Client: The target is the PTS system cellobiose-specific IIB component from Bacillota.

Target sequence: MNNQKEYTILLICSAGVSTGIIVKQMQHIADQRGLHAHIYSAPALLAEQIIQTQKLDALLIGPQSEYEINRLKDYLQVKAIPYTLIKKEDYETINGNAILDEAIELISNSN

Starting binder: NRRRREKLRLVREELKSLAEEDESFEPYYYIVERVIRGGSDESYDRGIERAERAKENAEDQYKFMYKALISLLEEAR

Structure prediction before any mutation:
Amino acid sequence: MNNQKEYTILLICSAGVSTGIIVKQMQHIADQRGLHAHIYSAPALLAEQIIQTQKLDALLIGPQSEYEINRLKDYLQVKAIPYTLIKKEDYETINGNAILDEAIELISNSN
Amino acid sequence: NRRRREKLRLVREELKSLAEEDESFEPYYYIVERVIRGGSDESYDRGIERAERAKENAEDQYKFMYKALISLLEEAR
């Protein structure tokens, strides 16, 4: 992974699931590692607008939002955006370090 | 249009939930909430204008969120 390149990582989830703490942990850890990553969460229903208007390096999907893959996969394929479901145990335990590792692995495997 | 406005209402609820945990979502929430609360074609026009101004004032890395909101509002108009 090129440490000078800025990466944009988006987390989406359905309503009622708290992702703000996860994103803050992930951003803090990325900064500590010297990774130039911008980590955001957004409403799942806004994801198609974001995909169409912004280059994303990875999309992480909350485990309760798996059905969003069916809606989004064509958009993601056209834009060549790698995506994965966040592991349920990492999401439920608010494990920002593990989720960041999932995102980095996803980006690394698609490059 | 009615389906697109329903999507906007659901996005408002997702933004409200996010903003309760992370206040950085408040600007996005208030743009959408004001539009829905107004309910008129003019409230959509003003909401889009607010989002455009916020986009221009935002750091480059955050402009994409405002672009997405503008797109959503234009679809729901």

Consultant: Every structure and outcome here is a prediction, and none has been measured.

Client: What do the binder mutations Asp22Trp and Leu72Thr do?

Consultant: They are expected to hurt badly, and the variant cannot be placed reliably on the target. Loop residue Asp22 only grazed target Gly20 and Lys24, while Leu72, in helix 4, rested against target Leu46 and Gln49. Added bulk or lost hydrophobic surface could be responsible.

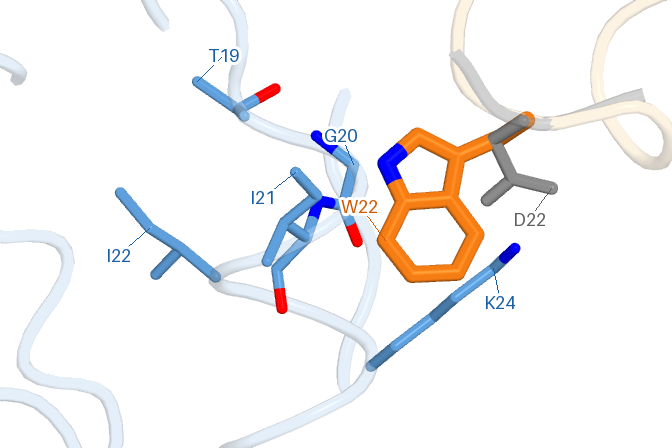
Asp22Trp overlaid on the earlier pose near target Gly20 and Lys24, with the old side chain gray, the new orange and target residues blue. These views use one predicted model apiece and draw its polar contacts as dashes; some don't hold up in repeat predictions, and the text doesn't count them.

Client: What about Glu14Gln with Asp60Pro?

Consultant: This variant outperforms the start in silico and becomes the incumbent. In helix 1, Gln14 keeps the glutamate's hydrogen bonds to the backbone of target Ala44 and Leu45, still lies against Pro43 and Leu45, and adds Ser14. A neutral amide may suit this largely nonpolar patch, though loop position 60, without steady contact before or after, could also contribute.

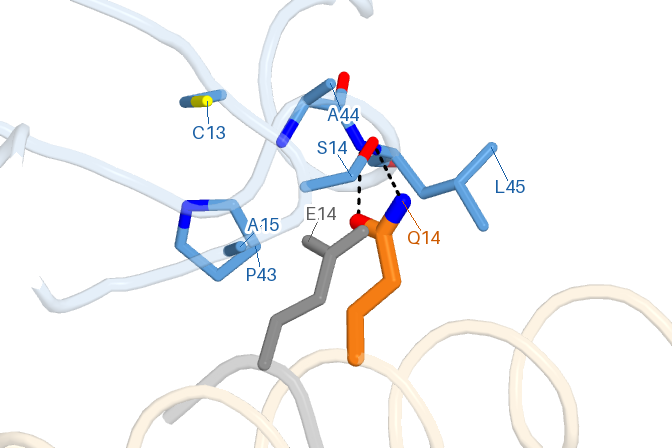
Glu14Gln with target Ser14, Pro43, Ala44 and Leu45.

Client: And Phe64Leu?

Consultant: It underperforms the incumbent in silico. This helix 4 position still touches target Tyr40, Ile50 and Gln54, and even gains a backbone hydrogen bond to Gln54, so the contacts don't explain the decline.

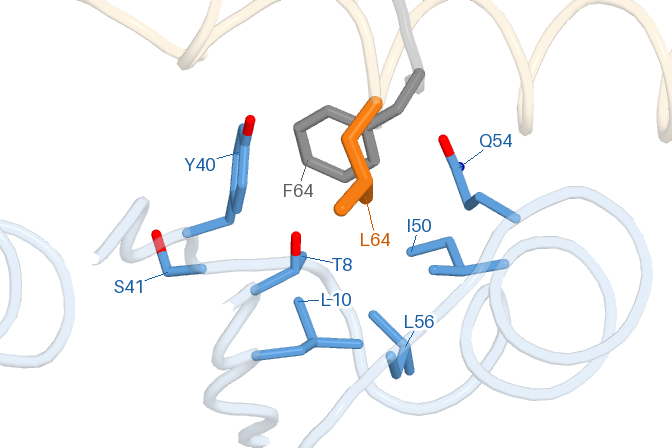
Phe64Leu with target Tyr40, Ile50 and Gln54.

Client: How does Ala68Glu fare?

Consultant: It is expected to hurt severely, leaving no credible binding arrangement. Ala68, in helix 4, nestled against target Leu46, Gln49 and Ile50. That mostly hydrophobic spot probably cannot take a longer, charged side chain.

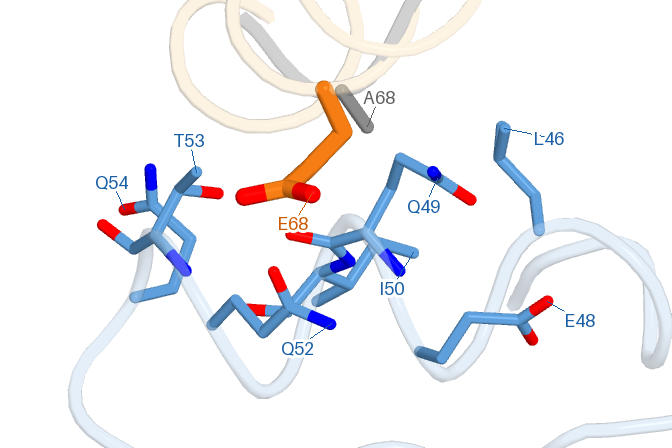
Ala68Glu overlaid on the earlier pose near target Leu46, Gln49 and Ile50.

Client: Suppose Glu21Gly accompanies Phe64Leu?

Consultant: The pair underperforms in silico. Position 21, in helix 1, skims target Gly16 and Val17 with either residue, and Leu64 makes the same contacts as it did alone. Since leucine was already unfavorable, glycine's own effect is unclear.

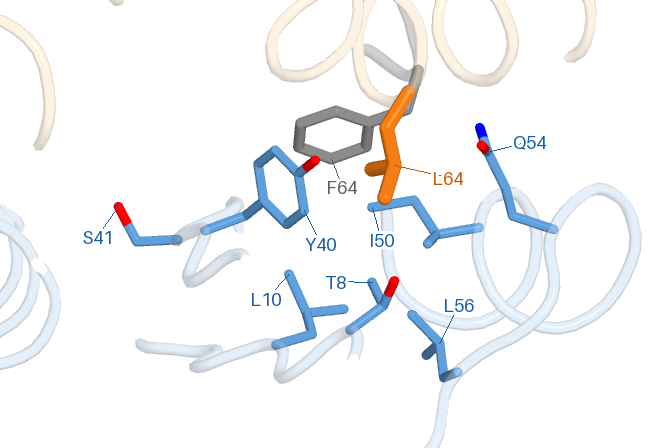
Phe64Leu with target Tyr40, Ile50 and Gln54.

Client: What happens with Val11Ile and Glu75Leu?

Consultant: Together they are expected to hurt a great deal. Ile11, in helix 1, meets target Leu45 as valine did, but leucine cannot reproduce the hydrogen bond from Glu75, in helix 4, to target Gln49. That loss is a plausible cause, although isoleucine's extra bulk could matter.

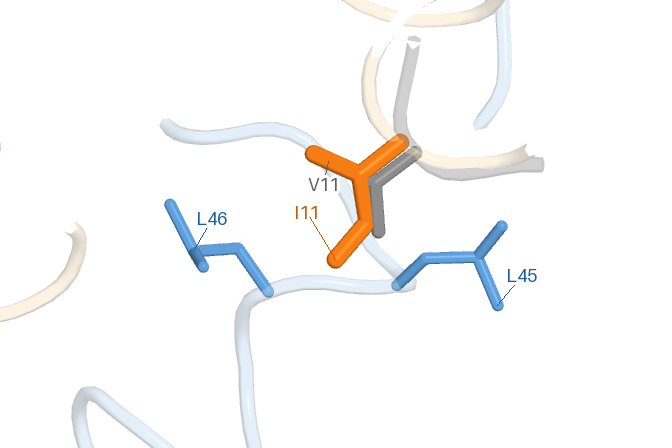
Val11Ile with target Leu45 and Leu46.

Client: And Gln14Met with Gln61Leu?

Consultant: This variant underperforms by a wide margin in silico. Met14 still touches target Pro43 and Leu45 but gives up Ser14 and the hydrogen bonds to the Ala44 and Leu45 backbone. Loop position 61 contacts target Tyr40 either way, so suspicion falls mainly on the missing amide at 14.

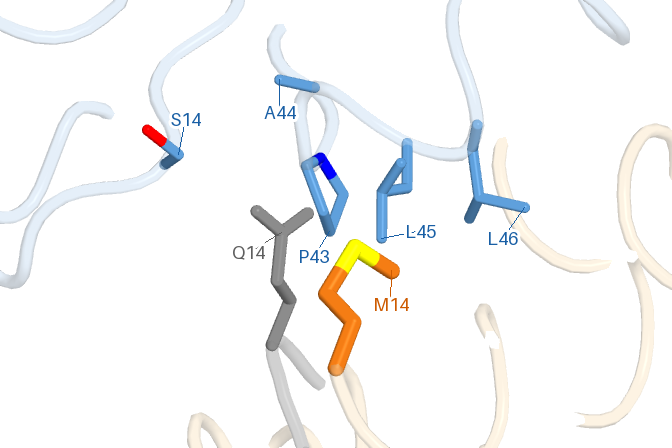
Gln14Met with target Ser14, Pro43, Ala44 and Leu45.

Client: What do Lys7Ile, Glu21Ala and Lys67Arg bring?

Consultant: They are expected to hurt. Lys7, in helix 1, formed a salt bridge with target Glu48 and a hydrogen bond to Gln49, and isoleucine makes neither. Ala21 settles against target Gly16 and Val17, Arg67 hydrogen-bonds to target Gln54, and binder Arg4 takes up a salt bridge to Glu48, apparently without compensating.

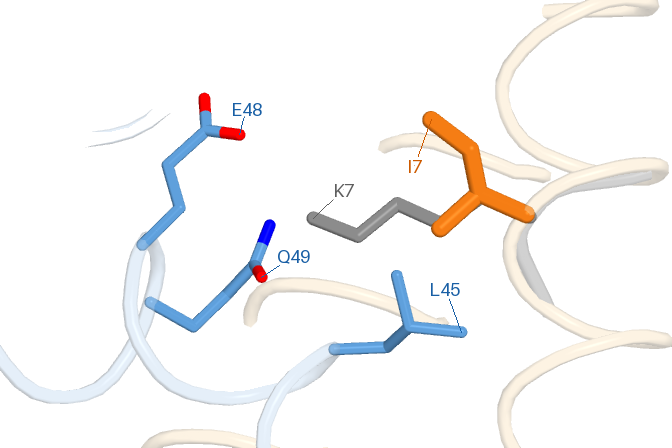
Lys7Ile with target Leu45, Glu48 and Gln49.

Client: How about Phe64Ile, Met65Asn and Lys67Ala, all in helix 4?

Consultant: The trio outperforms in silico, making it the new incumbent. Ile64 keeps target Tyr40, Ile50 and Gln54, and Ala67 just brushes Gln54. Where methionine lay against target Pro43 and Leu46, Asn65 touches Ala42 and hydrogen-bonds to the Ser41 backbone. Satisfying a backbone group on that strand may be valuable, but no mutation can be credited alone.

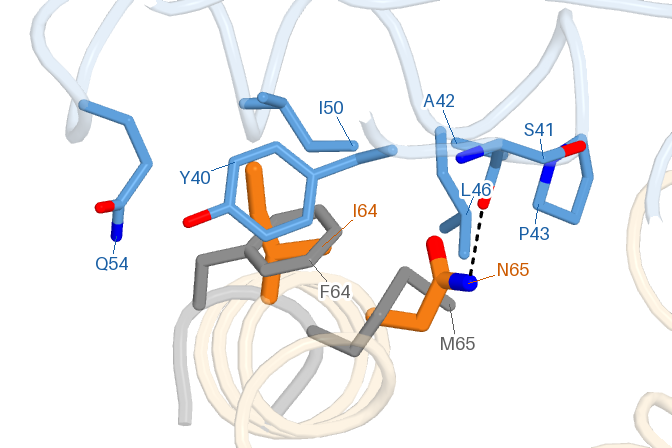
Phe64Ile and Met65Asn with target Tyr40, Ser41, Ala42 and Ile50.

Client: What of Leu10Phe, Ile64His and Leu69Ile?

Consultant: They are expected to make little difference, so the incumbent stays. The binder shifts, with His64 trading target Ile50 for hydrogen bonds to Gln54. Ile69 loosens from target Leu46, and Phe10 loses leucine's faint touch on target Leu45. Gains and losses may cancel.

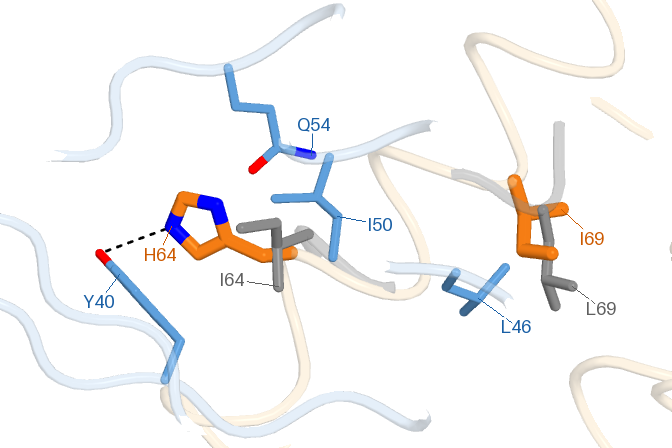
Ile64His and Leu69Ile with target Tyr40, Leu46, Ile50 and Gln54.

Client: And Glu52Lys?

Consultant: It ties with the incumbent in silico and is not kept. Neither residue at this helix 3 position makes lasting contact with the target, which probably explains why reversing the charge matters so little.

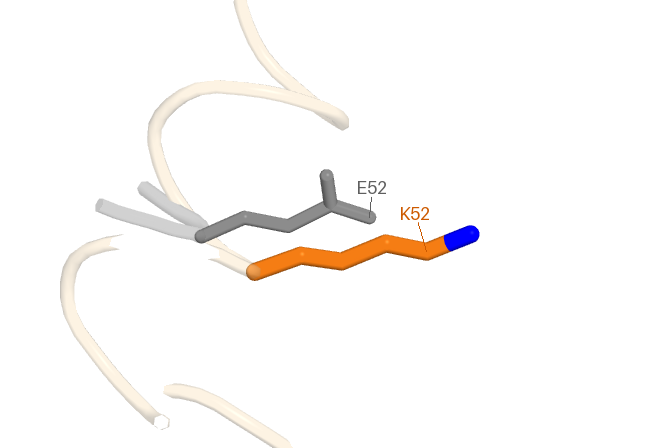
Glu52Lys, with no target residue near enough to show.

Client: What follows from Lys7Leu and Leu15His?

Consultant: The variant is expected to hurt. Leu7 loses the lysine's salt bridge to target Glu48 and its hydrogen bond to the Leu45 backbone. His15 gives up leucine's contact with target Pro43. Helix 1 thus sheds both polar and hydrophobic contacts, and either loss could count.

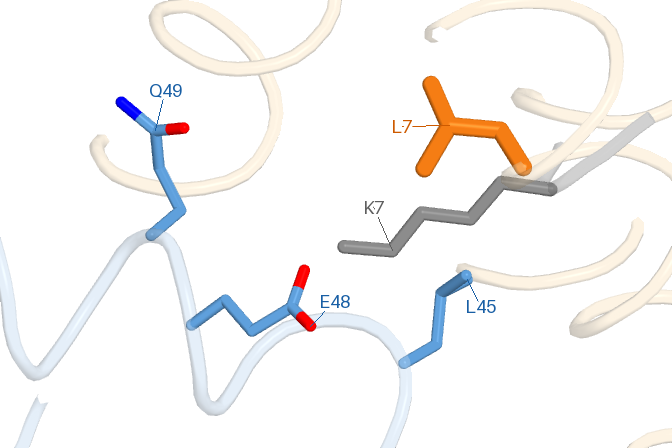
Lys7Leu with target Leu45, Glu48 and Gln49.

Client: What does Ala67Pro do?

Consultant: It outperforms by a large margin in silico and takes over as the incumbent. Like alanine, proline only grazes target Gln54. The gains lie elsewhere: binder Glu59 forms a salt bridge with target Lys24, binder Gln61 meets target Val23, and binder Phe25 meets target Ala42. Proline restricts the backbone, so it may reshape helix 4 and reposition the preceding loop.

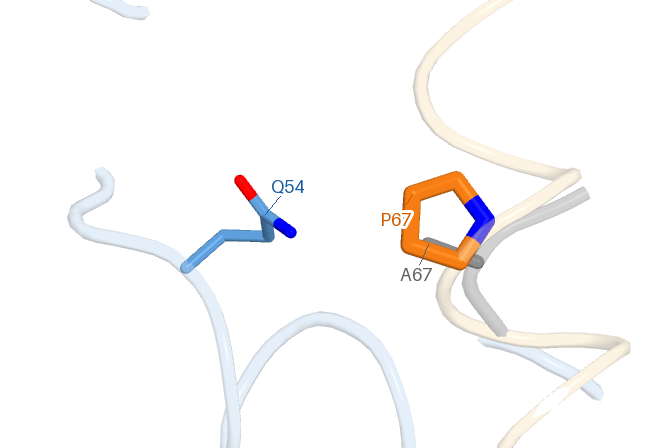
Ala67Pro with target Gln54.

Client: How do Lys7Thr, Gln61Trp and Glu75His compare?

Consultant: They underperform in silico. Trp61 preserves the glutamine's contacts with target Val23 and Lys24 and its backbone pairing with Ser41. However, Thr7 loses target Glu48 and Leu45, and His75 loses the hydrogen bond to target Gln49. Those polar losses seem the likelier cause.

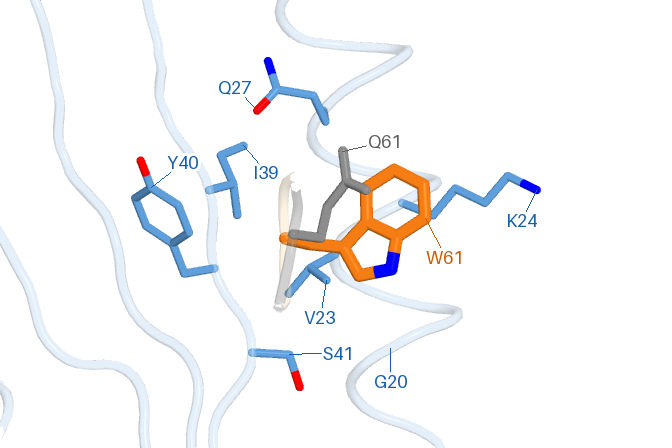
Gln61Trp with target Val23, Lys24 and Ser41.

Client: And Glu21Ser, Pro60Met and Gln61Glu?

Consultant: This combination is expected to hurt considerably. Ser21 gains a hydrogen bond to the backbone of target Gly16, but Met60 loses proline's light touch on target Tyr40, and Glu61 loses target Val23 and the Ser41 pairing. Binder Glu59's salt bridge also goes, suggesting that the loop has been dislodged.

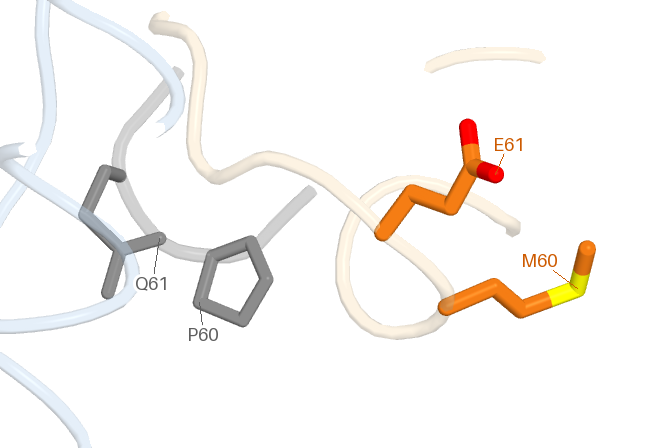
Gln61Glu and Pro60Met, with the old binder overlaid on the new pose and no target residue near enough to show.

Client: What about Gln14Phe, Asp22Glu and Glu59Asn?

Consultant: They underperform drastically in silico, with no dependable placement on the target. Phenylalanine cannot make Gln14's hydrogen bonds to the target backbone, and asparagine lacks the charge for Glu59's salt bridge to target Lys24. Asp22 was hydrogen-bonded to target Ser18, which a longer side chain might disturb. Any of these could contribute.

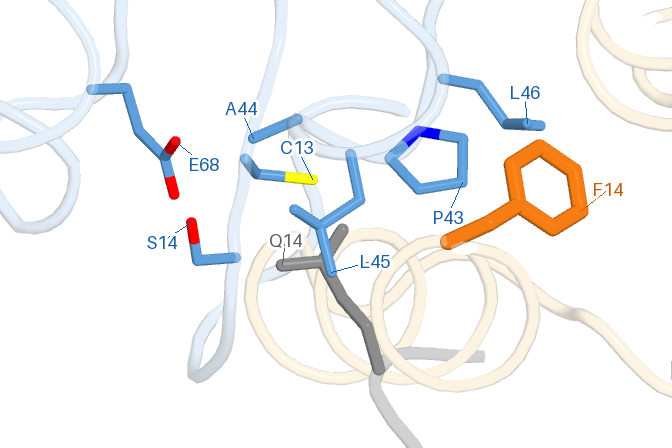
Gln14Phe overlaid on the earlier pose near target Pro43, Ala44 and Leu45.

Client: And Phe25Ile?

Consultant: It is expected to hurt greatly. The helix 2 phenylalanine lay across target Ser41, Ala42 and Pro43, whereas isoleucine makes no lasting contact. The bonds from binder Asp22 and Glu59 to the target disappear too. Hydrophobicity alone seems insufficient, and the ring's reach probably matters.

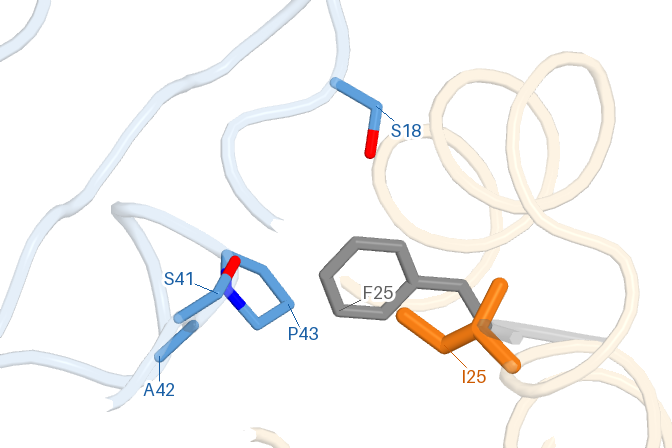
Phe25Ile with target Ser41, Ala42 and Pro43.

Client: What comes of Ser17Met, Gln61Tyr and Glu75Gln?

Consultant: The variant runs level with the incumbent in silico and is set aside. Position 17 skims target Ala15 either way. Tyr61 keeps the glutamine's contacts and adds target Gln27, though binder Glu59 loses its salt bridge. Gln75 still hydrogen-bonds to target Gln49, suggesting that the bond matters more than the charge.

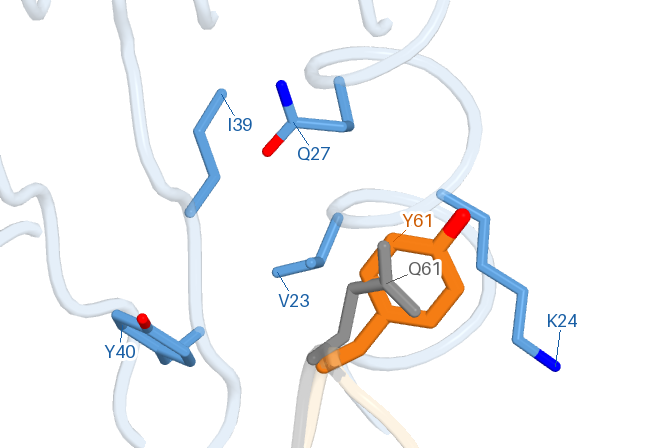
Gln61Tyr with target Val23, Lys24 and Gln27.

Client: And Val11Thr, Glu59Asp and Lys63Arg?

Consultant: They are expected neither to help nor to hurt, and are not carried forward. Thr11 keeps target Leu46 but loses Leu45, and Arg63 drops the lysine's contact with target Tyr40. Asp59 preserves the salt bridge to target Lys24, so either acid seems to serve.

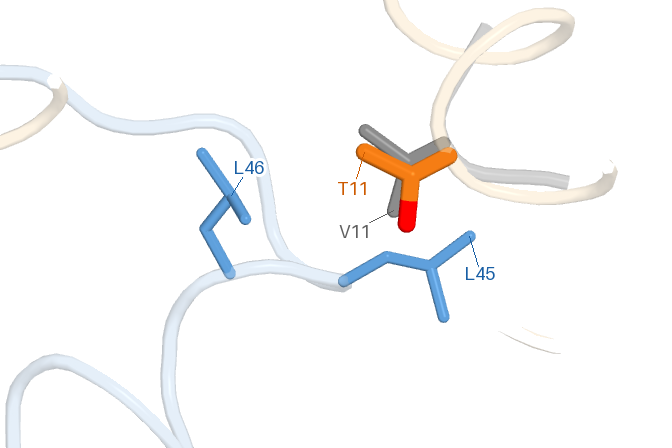
Val11Thr with target Leu45 and Leu46.

Client: Which design comes out best overall?

Consultant: The one carrying Glu14Gln, Asp60Pro, Phe64Ile, Met65Asn and Lys67Pro, the last by way of alanine. It far outperforms the start in silico, with a confidently predicted interface.

Final binder: NRRRREKLRLVREQLKSLAEEDESFEPYYYIVERVIRGGSDESYDRGIERAERAKENAEPQYKINYPALISLLEEAR

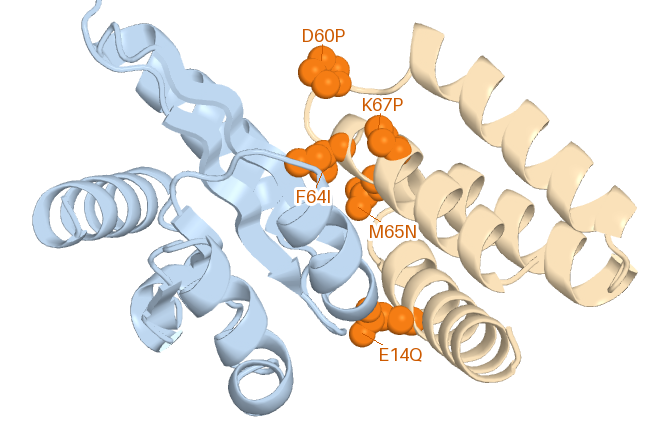
The final complex, with the target pale blue, the binder pale orange and side chains that differ from the start as orange spheres.

Client: So what does this target want from a binder?

Consultant: The predictions favor hydrophobic cover over the target's stretch from Tyr40 to Ile50, secured by polar bonds. On the binder, that means an aromatic ring at 25, a small side chain at 68, and nonpolar residues such as Leu15, Leu18 and Ile64. Gln14 and Asn65 supply amides for the target's backbone, while position 61 pairs its backbone with target Ser41. Around these, the favored pattern is lysine at 7 for target Glu48, an acid at 59 for target Lys24, and a hydrogen-bonding residue at 75 for target Gln49. Proline at 67 helps strongly, probably through shape.

The clearest things to avoid are glutamate at 68, isoleucine at 25 and leucine at 64, each unfavorable alone. The predictions also argue against replacing the polar side chains at 7, 14 and 75 with hydrophobic ones, though that evidence comes from combined mutations.